The target is a protein-tyrosine-phosphatase from Alteromonadales.

Target sequence: MSAHPYDVLSLNNGANIIFTPCPGTKTQNLADSIATLKAADTHMLLSLMPQKELEKNNVESINSECKKHDITWFHLPINDDEAPKQPFTSSWNTHKTDILQAIQQKQTIAIHCKGGTGRTGLMAALILNSAGYTKEEVYSLVQSIRPKALTIELQKEYFNNFEV

Starting minibinder sequence: QPVVLSAAARAALRRALRNGAYFRSSDPEIQREYMFLRRIILANNRRGSRASRARRRRRRRRRQ

Backbone model:
């Protein structure tokens, strides 16, 4: 088994959300990991690791690898085990219309942090809630794939108070 | 079939599947469990619906 791991949530309108750990940090190098995500029909990749965390894991080239595959790349950094703050808030406000349009257009959005669980699950929850799922539905969907997502108190509180 | 997902994950999956969500995994063992649980949950939904209709028909007969 050598392919980059991922899990897909398919929504009732036909859009997909992929939960995945950091490309290039598991079984495949960065280039091959992005190719695997492209083969999974990824249109847009959201990276949640702050710049220094990307550098520490030697995956700074993730944007250029996405460009090779015509994958739109957005950077929405969240510190590990923390609630989002700046610069996440500015980046979300800048990109949320494009993210939600991708959902409306039935496209596939991949989301990663380091492990593909806590921060990834939180980002997926914000997208789903903004796309019209109730918070209760969002907990059910996200925790089906990542049972420990939305269990860290600061992240749970952020999501529970999140207003669309 | 062996169960890979925790009880909490299985409960959350049941709720999501009733609402029309669908799940895939690149891991063959997890993918098999998603497919297995999906088949069981859909079968139970059909069985529950039939039981409810049968119960309503029996109530109507008793009132007649």
């Amino acid at each position: 088994m050598s392919a980059h791991p991922y899990d897909v949530l398919s929504l009732n309108n036909g859009a997909n959300i992929i939960f995945t750990p950091c490309p290039g940090t598991k079984t495949q190098n960065l280039a091959d990991s992005i190719a695997t995500l492209k083969a999974a029909d990824t249109h847009m990749l959201l990276s949640l690791m702050p710049q220094k965390e990307l550098e520490k894991n030697n995956v700074e080239s993730i944007n250029s690898e996405c460009k090779k595959h015509d994958i739109t790349w957005f950077h929405l950094p969240i510190n590990d085990d923390e609630a989002p703050k700046q610069p996440f808030t500015s980046s979300w406000n800048t990109h949320k219309t494009d993210i939600l349009q991708a959902i409306q257009q039935k496209q596939t959005i991949a989301i990663h942090c380091k492990g593909g669980t806590g921060r990834t699950g939180l980002m997926a929850a914000l997208i789903l809630n903004s796309a019209g799922y109730t918070k209760e539905e969002v907990y059910s969907l996200v925790q089906s794939i990542r049972p420990k997502a939305l269990t860290i108190e600061l992240q749970k509180e952020y999501f529970n108070n999140f207003e669309v | 079939q062996p169960v890979v997902l925790s009880a909490a994950a299985r409960a959350a999956l049941r709720r999501a599947l009733r609402n029309g969500a669908y799940f895939r995994s690149s891991d063959p063992e997890i993918q098999r469990e998603y497919m297995f649980l999906r088949r069981i949950i859909l079968a139970n939904n059909r069985r529950g619906s039939r039981a409810s209709r049968a119960r309503r028909r029996r109530r109507r007969r008793r009132r007649q």

Every structure and binding effect described here is computed rather than measured.

## Design 1

Is binding lost with the binder edit Ser26 to Ala?

Prediction: Yes, binding is expected to decline. The edit removes a hydroxyl from a binder loop. Neither version can be placed reliably on the target, so the comparison is tentative. The starting sequence remains the working design.

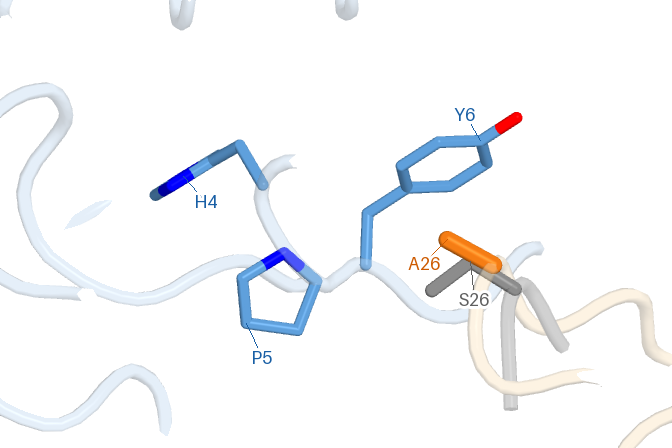
Ser26 to Ala, with the old side chain in gray, the new one in orange and target His4, Pro5 and Tyr6 in blue. Only one of the repeated predictions is pictured each time, with dashes for its possible hydrogen bonds; the text follows the consensus of the predictions, so the two can differ.

## Design 2

Does the variant with Ala12 to Val, Phe23 to Leu and Arg24 to Leu weaken or strengthen the association with the target?

Prediction: It weakens the modelled association. The binder's first helix gains a branched side chain, while its strand loses an aromatic ring and a charge. With no dependable binding position before or after, no single edit can be blamed, and all are dropped.

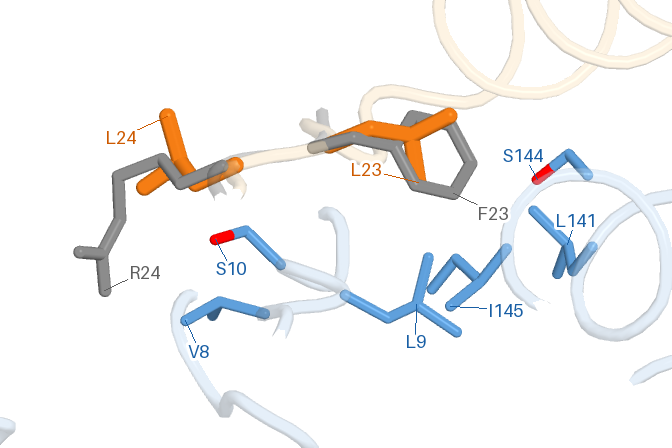
Phe23 to Leu and Arg24 to Leu, with target Val8, Leu9, Ser10, Leu141, Ser144 and Ile145.

## Design 3

After Ala12 to Arg, Leu13 to Ile and Arg24 to Lys, does the binder attach better than before?

Prediction: No, it is expected to attach less well. The first helix gains a charge and a differently branched side chain, and the strand swaps one positive residue for another. The binder's placement is still uncertain, so contacts offer no explanation. The working design stands.

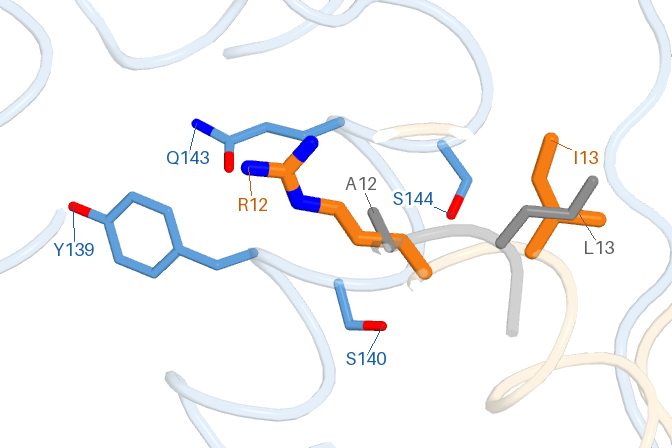
Ala12 to Arg and Leu13 to Ile, with target Tyr139, Ser140, Gln143 and Ser144.

## Design 4

Is Pro28 to Ala likely to hurt the interaction with the target?

Prediction: Yes, it likely hurts it. Proline restricts the backbone and may help shape the binder's second helix, but neither version yields a trustworthy complex in which to check this. Pro28 stays.

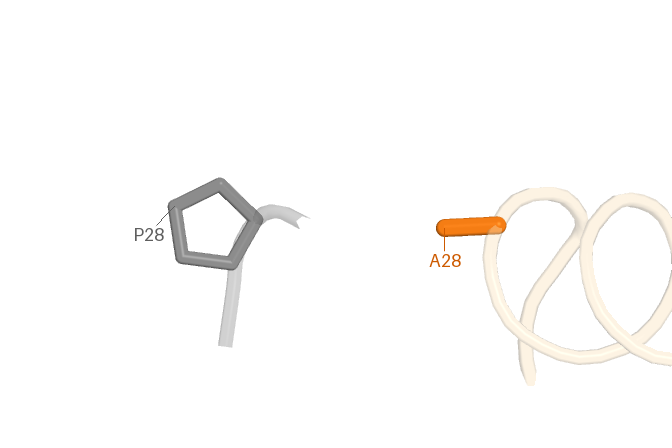
Pro28 to Ala, with the old binder laid onto the new pose and no target residue close enough to draw.

## Design 5

Is binding lost with Ala21 to His?

Prediction: No, there is a large predicted gain. The binder now settles into a defined position. His21, in a loop just before the binder's strand, rests against target Leu11, Asn12, Tyr133 and Leu141 and hydrogen bonds to Tyr133.

A ring with polar nitrogens plausibly suits this partly hydrophobic, partly polar patch, offering surface and hydrogen bonding that alanine's methyl group cannot. This variant becomes the working design.

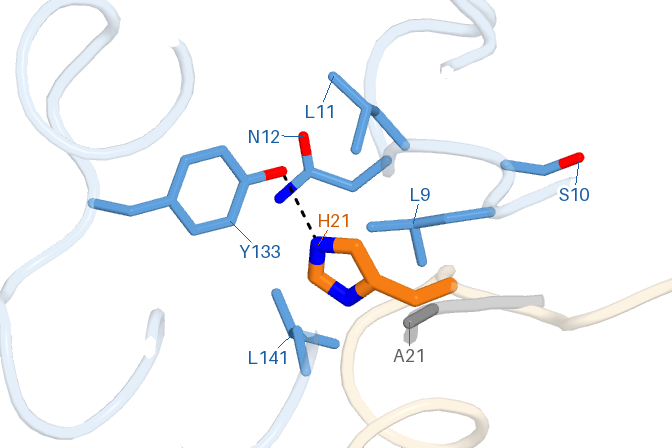
Ala21 to His, with target Leu9, Ser10, Leu11, Asn12, Tyr133 and Leu141.

## Design 6

Does the Phe23 to Ser variant weaken or strengthen the association?

Prediction: It greatly weakens the computed association. In the working design, Phe23 reaches from the binder's strand to target Leu9, Ser144 and Ile145. With serine, the binder no longer docks convincingly, probably because a small polar side chain cannot cover this largely hydrophobic surface. The edit is discarded.

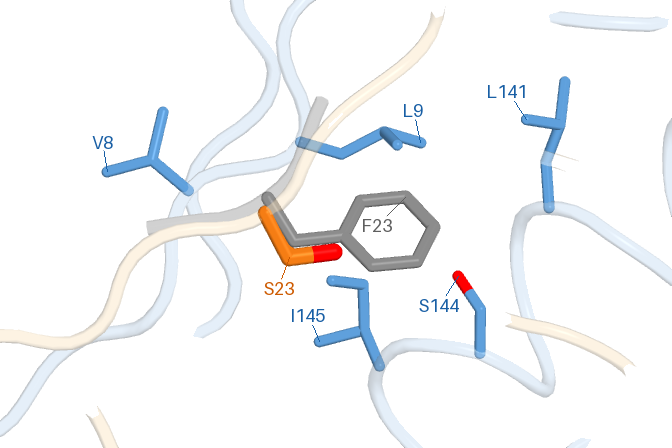
Phe23 to Ser, with target Val8, Leu9, Leu141, Ser144 and Ile145.

## Design 7

Can you say whether the binder attaches better after Arg24 to Trp?

Prediction: No, it is expected to attach far less well. Binder Arg24 lies against target Val8, and their backbones hydrogen bond like neighbouring strands in a sheet. Tryptophan leaves the binder without a reliable placement. Its rigid bulk may obstruct a pairing that a slender, flexible side chain allows. The working design is unchanged.

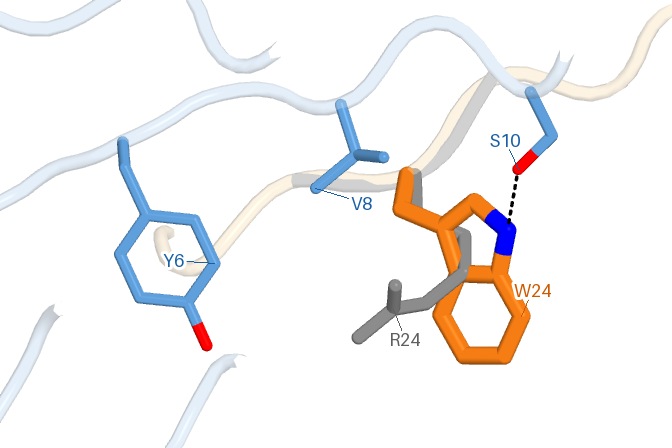
Arg24 to Trp, with target Tyr6, Val8 and Ser10.

## Design 8

Is Ala12 to Pro likely to hurt the interaction?

Prediction: No, the interaction probably stays about the same. Ala12, in the binder's first helix, only grazes target Ser144, and proline just brushes target Ser140 and Ser144. Such marginal contact fits the neutral result, although proline often disturbs helices. Alanine is retained.

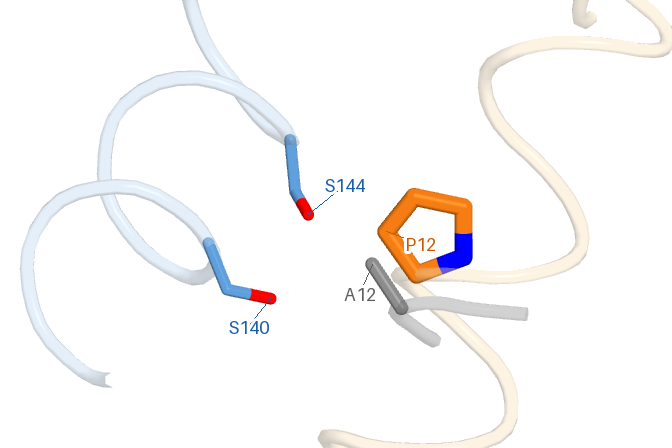
Ala12 to Pro, with target Ser140 and Ser144.

## Design 9

Is binding lost with Ser25 to Arg?

Prediction: Yes, predicted binding declines sharply. Ser25, on the binder's strand, hydrogen bonds to target Asp7. Arginine could in principle form a salt bridge with that aspartate, yet the variant finds no clear binding position. The long side chain may not fit where the strands run close together. Serine stays.

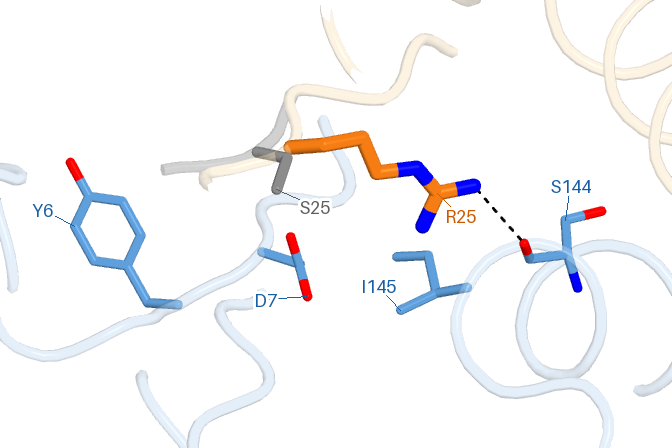
Ser25 to Arg, with target Tyr6, Asp7, Ser144 and Ile145.

## Design 10

Does Ser25 to Asn weaken or strengthen the association?

Prediction: It weakens the modelled association severely. Asparagine can donate hydrogen bonds and is much shorter than arginine, but it too leaves the complex poorly defined. Together, the two substitutions suggest that the bond to target Asp7 depends on serine's small size and the exact reach of its hydroxyl. The edit is dropped.

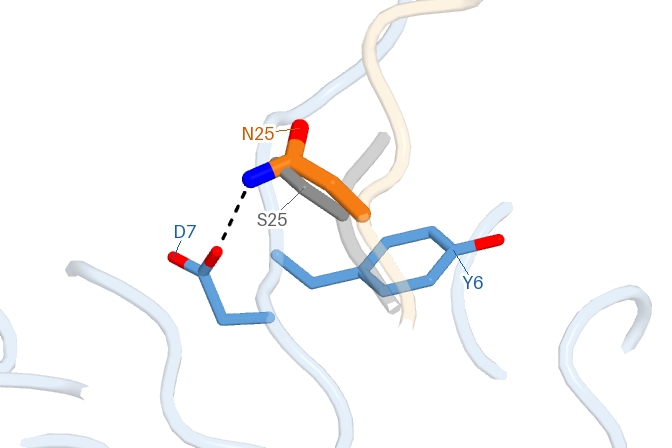
Ser25 to Asn, with target Tyr6 and Asp7.

## Design 11

After Arg24 to Lys, does the binder attach better than before?

Prediction: Yes, it is expected to attach better. Lysine preserves both the backbone hydrogen bond and the packing with target Val8. Elsewhere, binder Ala12 now sits against target Ser144.

The slimmer tip of lysine may let the binder settle more closely, though the unchanged local contacts do not establish a cause. This edit also appears in Design 3, but alongside other edits and without His21. Here it joins the working design.

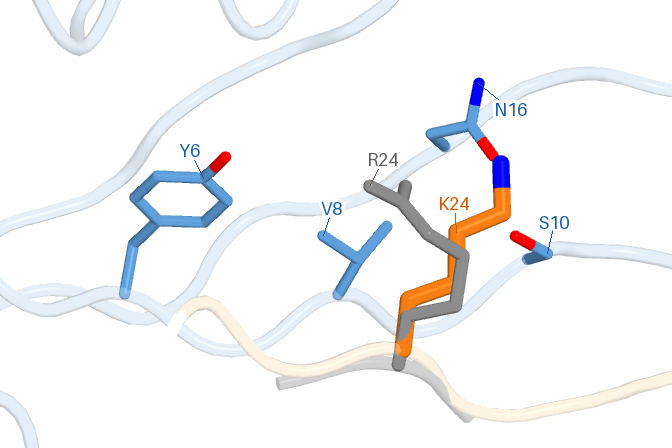
Arg24 to Lys, with target Tyr6, Val8, Ser10 and Asn16.

## Design 12

Would you expect Tyr22 to Val to hurt the interaction?

Prediction: Yes, it likely hurts it a great deal. This strand position keeps its backbone hydrogen bond to target Ser10 but stops packing against it. Binder His21 gains contact with target Leu9, while binder Ala12 and Ser26 lose their packing against target Ser144 and Pro5, respectively. A broad aromatic side chain may support the strand in a way that valine cannot. Valine is not kept.

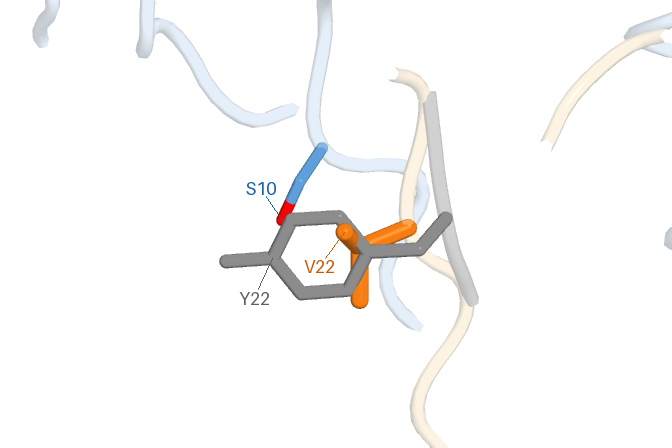
Tyr22 to Val, with target Ser10.

## Design 13

Is binding lost with Asn19 to Ser, Tyr22 to Leu and Ser26 to Tyr?

Prediction: Yes, computed binding falls steeply. Beforehand, binder Asn19 hydrogen bonds through its backbone to target Asn12, and Tyr22 pairs with target Ser10. Binder Ser26 nestles against target Pro5 and Tyr6, bonding to the latter's backbone. Afterwards, no dependable complex emerges. Tyrosine may crowd position 26, but the effects cannot be separated, and none of the edits is kept.

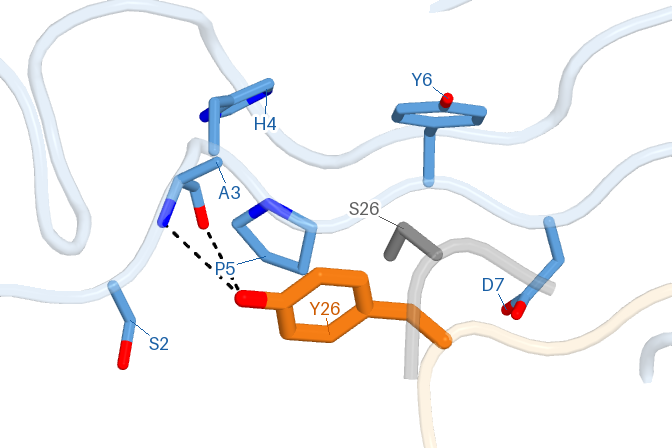
Ser26 to Tyr, with target Ser2, Ala3, His4, Pro5, Tyr6 and Asp7.

## Design 14

Does combining Ala12 to Glu, Phe23 to Tyr and Ser26 to Ala weaken or strengthen the association?

Prediction: It greatly weakens the predicted association, and the binder's position becomes uncertain. The edits put a charge beside target Ser144, add a hydroxyl near target Leu9 and Ile145, and remove the hydroxyl that bonds to the backbone of target Tyr6. Any of these could contribute. The working design stands.

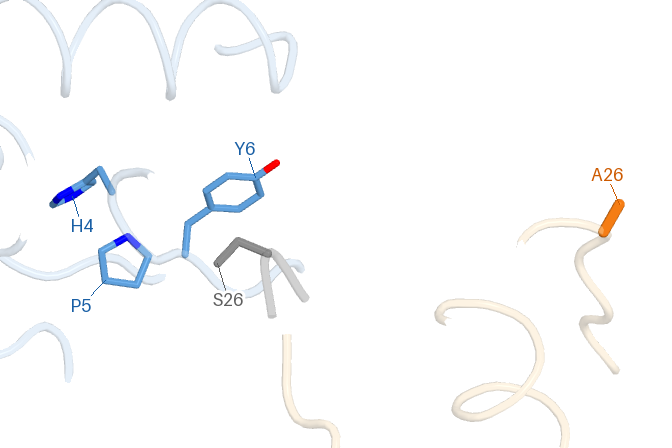
Ser26 to Ala, with the variant laid onto the earlier design's pose beside target His4, Pro5 and Tyr6.

## Design 15

Can you say whether the binder attaches better after Ala12 to Arg?

Prediction: No, it is expected to attach less well. Arginine lies against target Ser144 as alanine does, so the contacts do not explain the decline. A long, charged side chain may be costly to confine when it gains no new partner. Alanine remains.

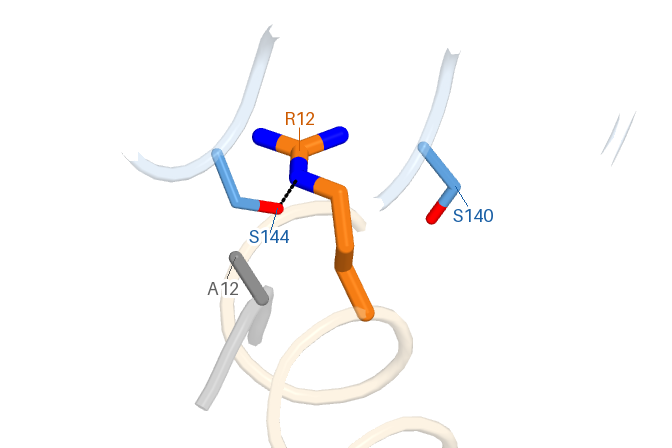
Ala12 to Arg, with target Ser140 and Ser144.

## Design 16

Is Ala12 to Val likely to hurt the interaction?

Prediction: Yes, it likely hurts it badly. Alanine fits against target Ser144, whereas the valine variant cannot be placed with confidence. Size alone is an unlikely cause, since arginine costs less and proline is neutral in an earlier working design. Valine's branching next to the backbone may be awkward where this helix meets the target. The edit is discarded.

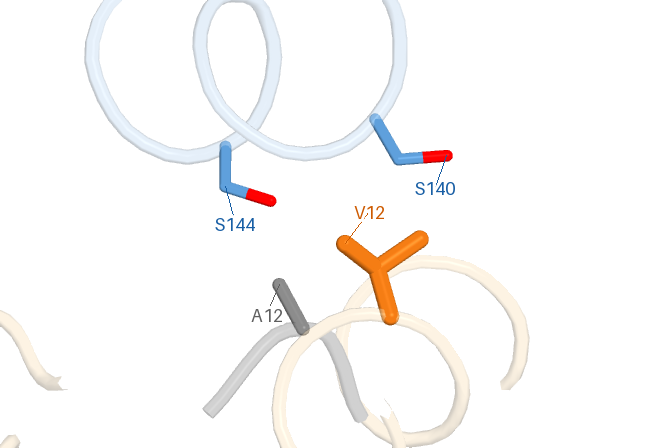
Ala12 to Val, with target Ser140 and Ser144.

## Design 17

Is binding lost with Arg15 to Ile, Tyr22 to Trp and Phe23 to Val?

Prediction: No, predicted binding improves. In the binder's first helix, Arg15 only skims target Ser140 and Ser144, and isoleucine makes no lasting contact. Trp22 retains the backbone bond to target Ser10 without tyrosine's packing. Val23 still touches target Ile145, but not Leu9 or Ser144, and binder Ser26 loses its packing against target Pro5.

These thinner contacts do not explain the gain. Valine's preference for strands or better packing within the binder might help, but no edit can be credited alone. All three enter the working design.

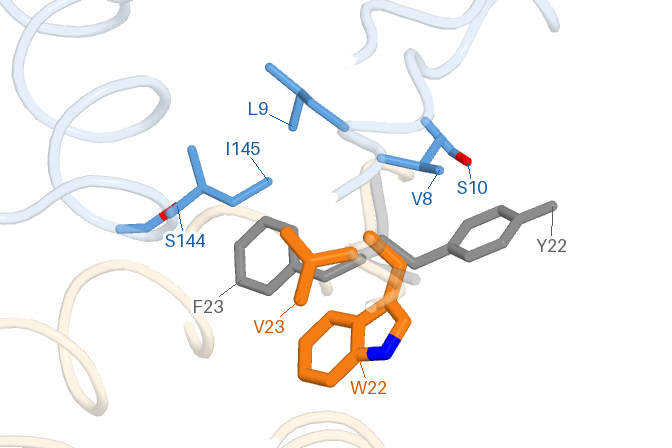
Phe23 to Val and Tyr22 to Trp, with target Val8, Leu9, Ser10, Ser144 and Ile145.

## Design 18

Does the variant with Ala9 to Arg, Trp22 to Val and Asn45 to Ile weaken or strengthen the association?

Prediction: It greatly weakens the modelled association. Ala9, in the binder's first helix, hardly reaches target Ser144, whereas arginine bonds to the backbones of target Ser144 and Ile145 and leans on Pro147. Binder Ile15 also gains contact with target Ser140. Val22 keeps the backbone bond to target Ser10, but binder Lys24 stops packing against target Val8. Position 45, in the second helix, has no persistent target contact either way.

Design 12 makes Val22 the natural suspect, although it is not isolated here. None of these edits is adopted.

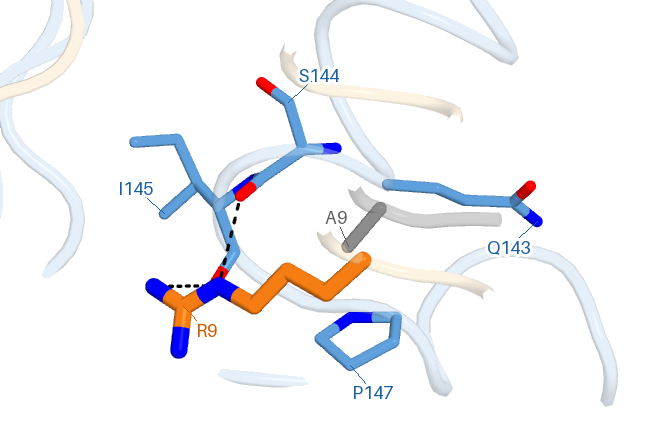
Ala9 to Arg, with target Gln143, Ser144, Ile145 and Pro147.

## What the target wants

Design 17 is the best overall and is predicted to bind far better than the start, with a confidently modelled interface. It carries Arg15 to Ile, Ala21 to His, Tyr22 to Trp, Phe23 to Val and Arg24 to Lys.

Final sequence: QPVVLSAAARAALRIALRNGHWVKSSDPEIQREYMFLRRIILANNRRGSRASRARRRRRRRRRQ

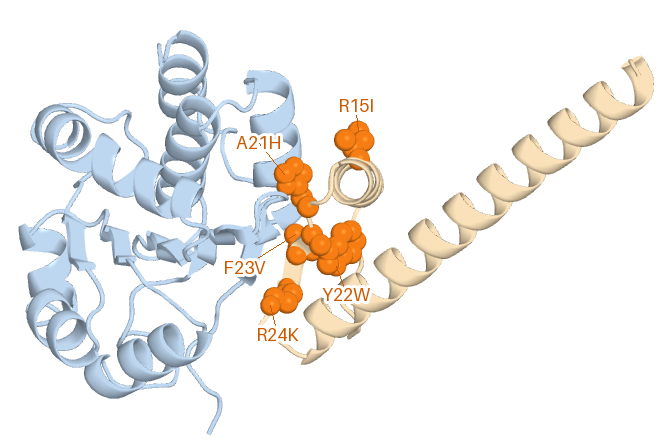
The whole final complex, with the target in pale blue, the binder in pale orange and side chains that differ from the start as orange spheres.

The predictions favor a binder that lays a strand alongside the target's, with binder positions 22, 24 and 26 bonding backbone to backbone with target Ser10, Val8 and Tyr6. Histidine at binder position 21, set against target Leu11, Asn12, Tyr133 and Leu141, gives the largest computed gain.

Along this stretch, they favor an aromatic residue at 22, a hydrophobic one at 23 facing target Ile145, lysine at 24, and serine at 25 to bond with target Asp7. Serine also appears preferred at 26, on less direct evidence. In the first helix, Ala12 and Leu13 rest against target Ser144, and the backbone of Asn19 bonds to target Asn12.

The predictions argue against valine or arginine at binder position 12, valine at 22, serine at 23, tryptophan at 24, and arginine or asparagine at 25. Extra contacts elsewhere do not guarantee better predicted binding, so the histidine and the paired strand are the features to preserve first.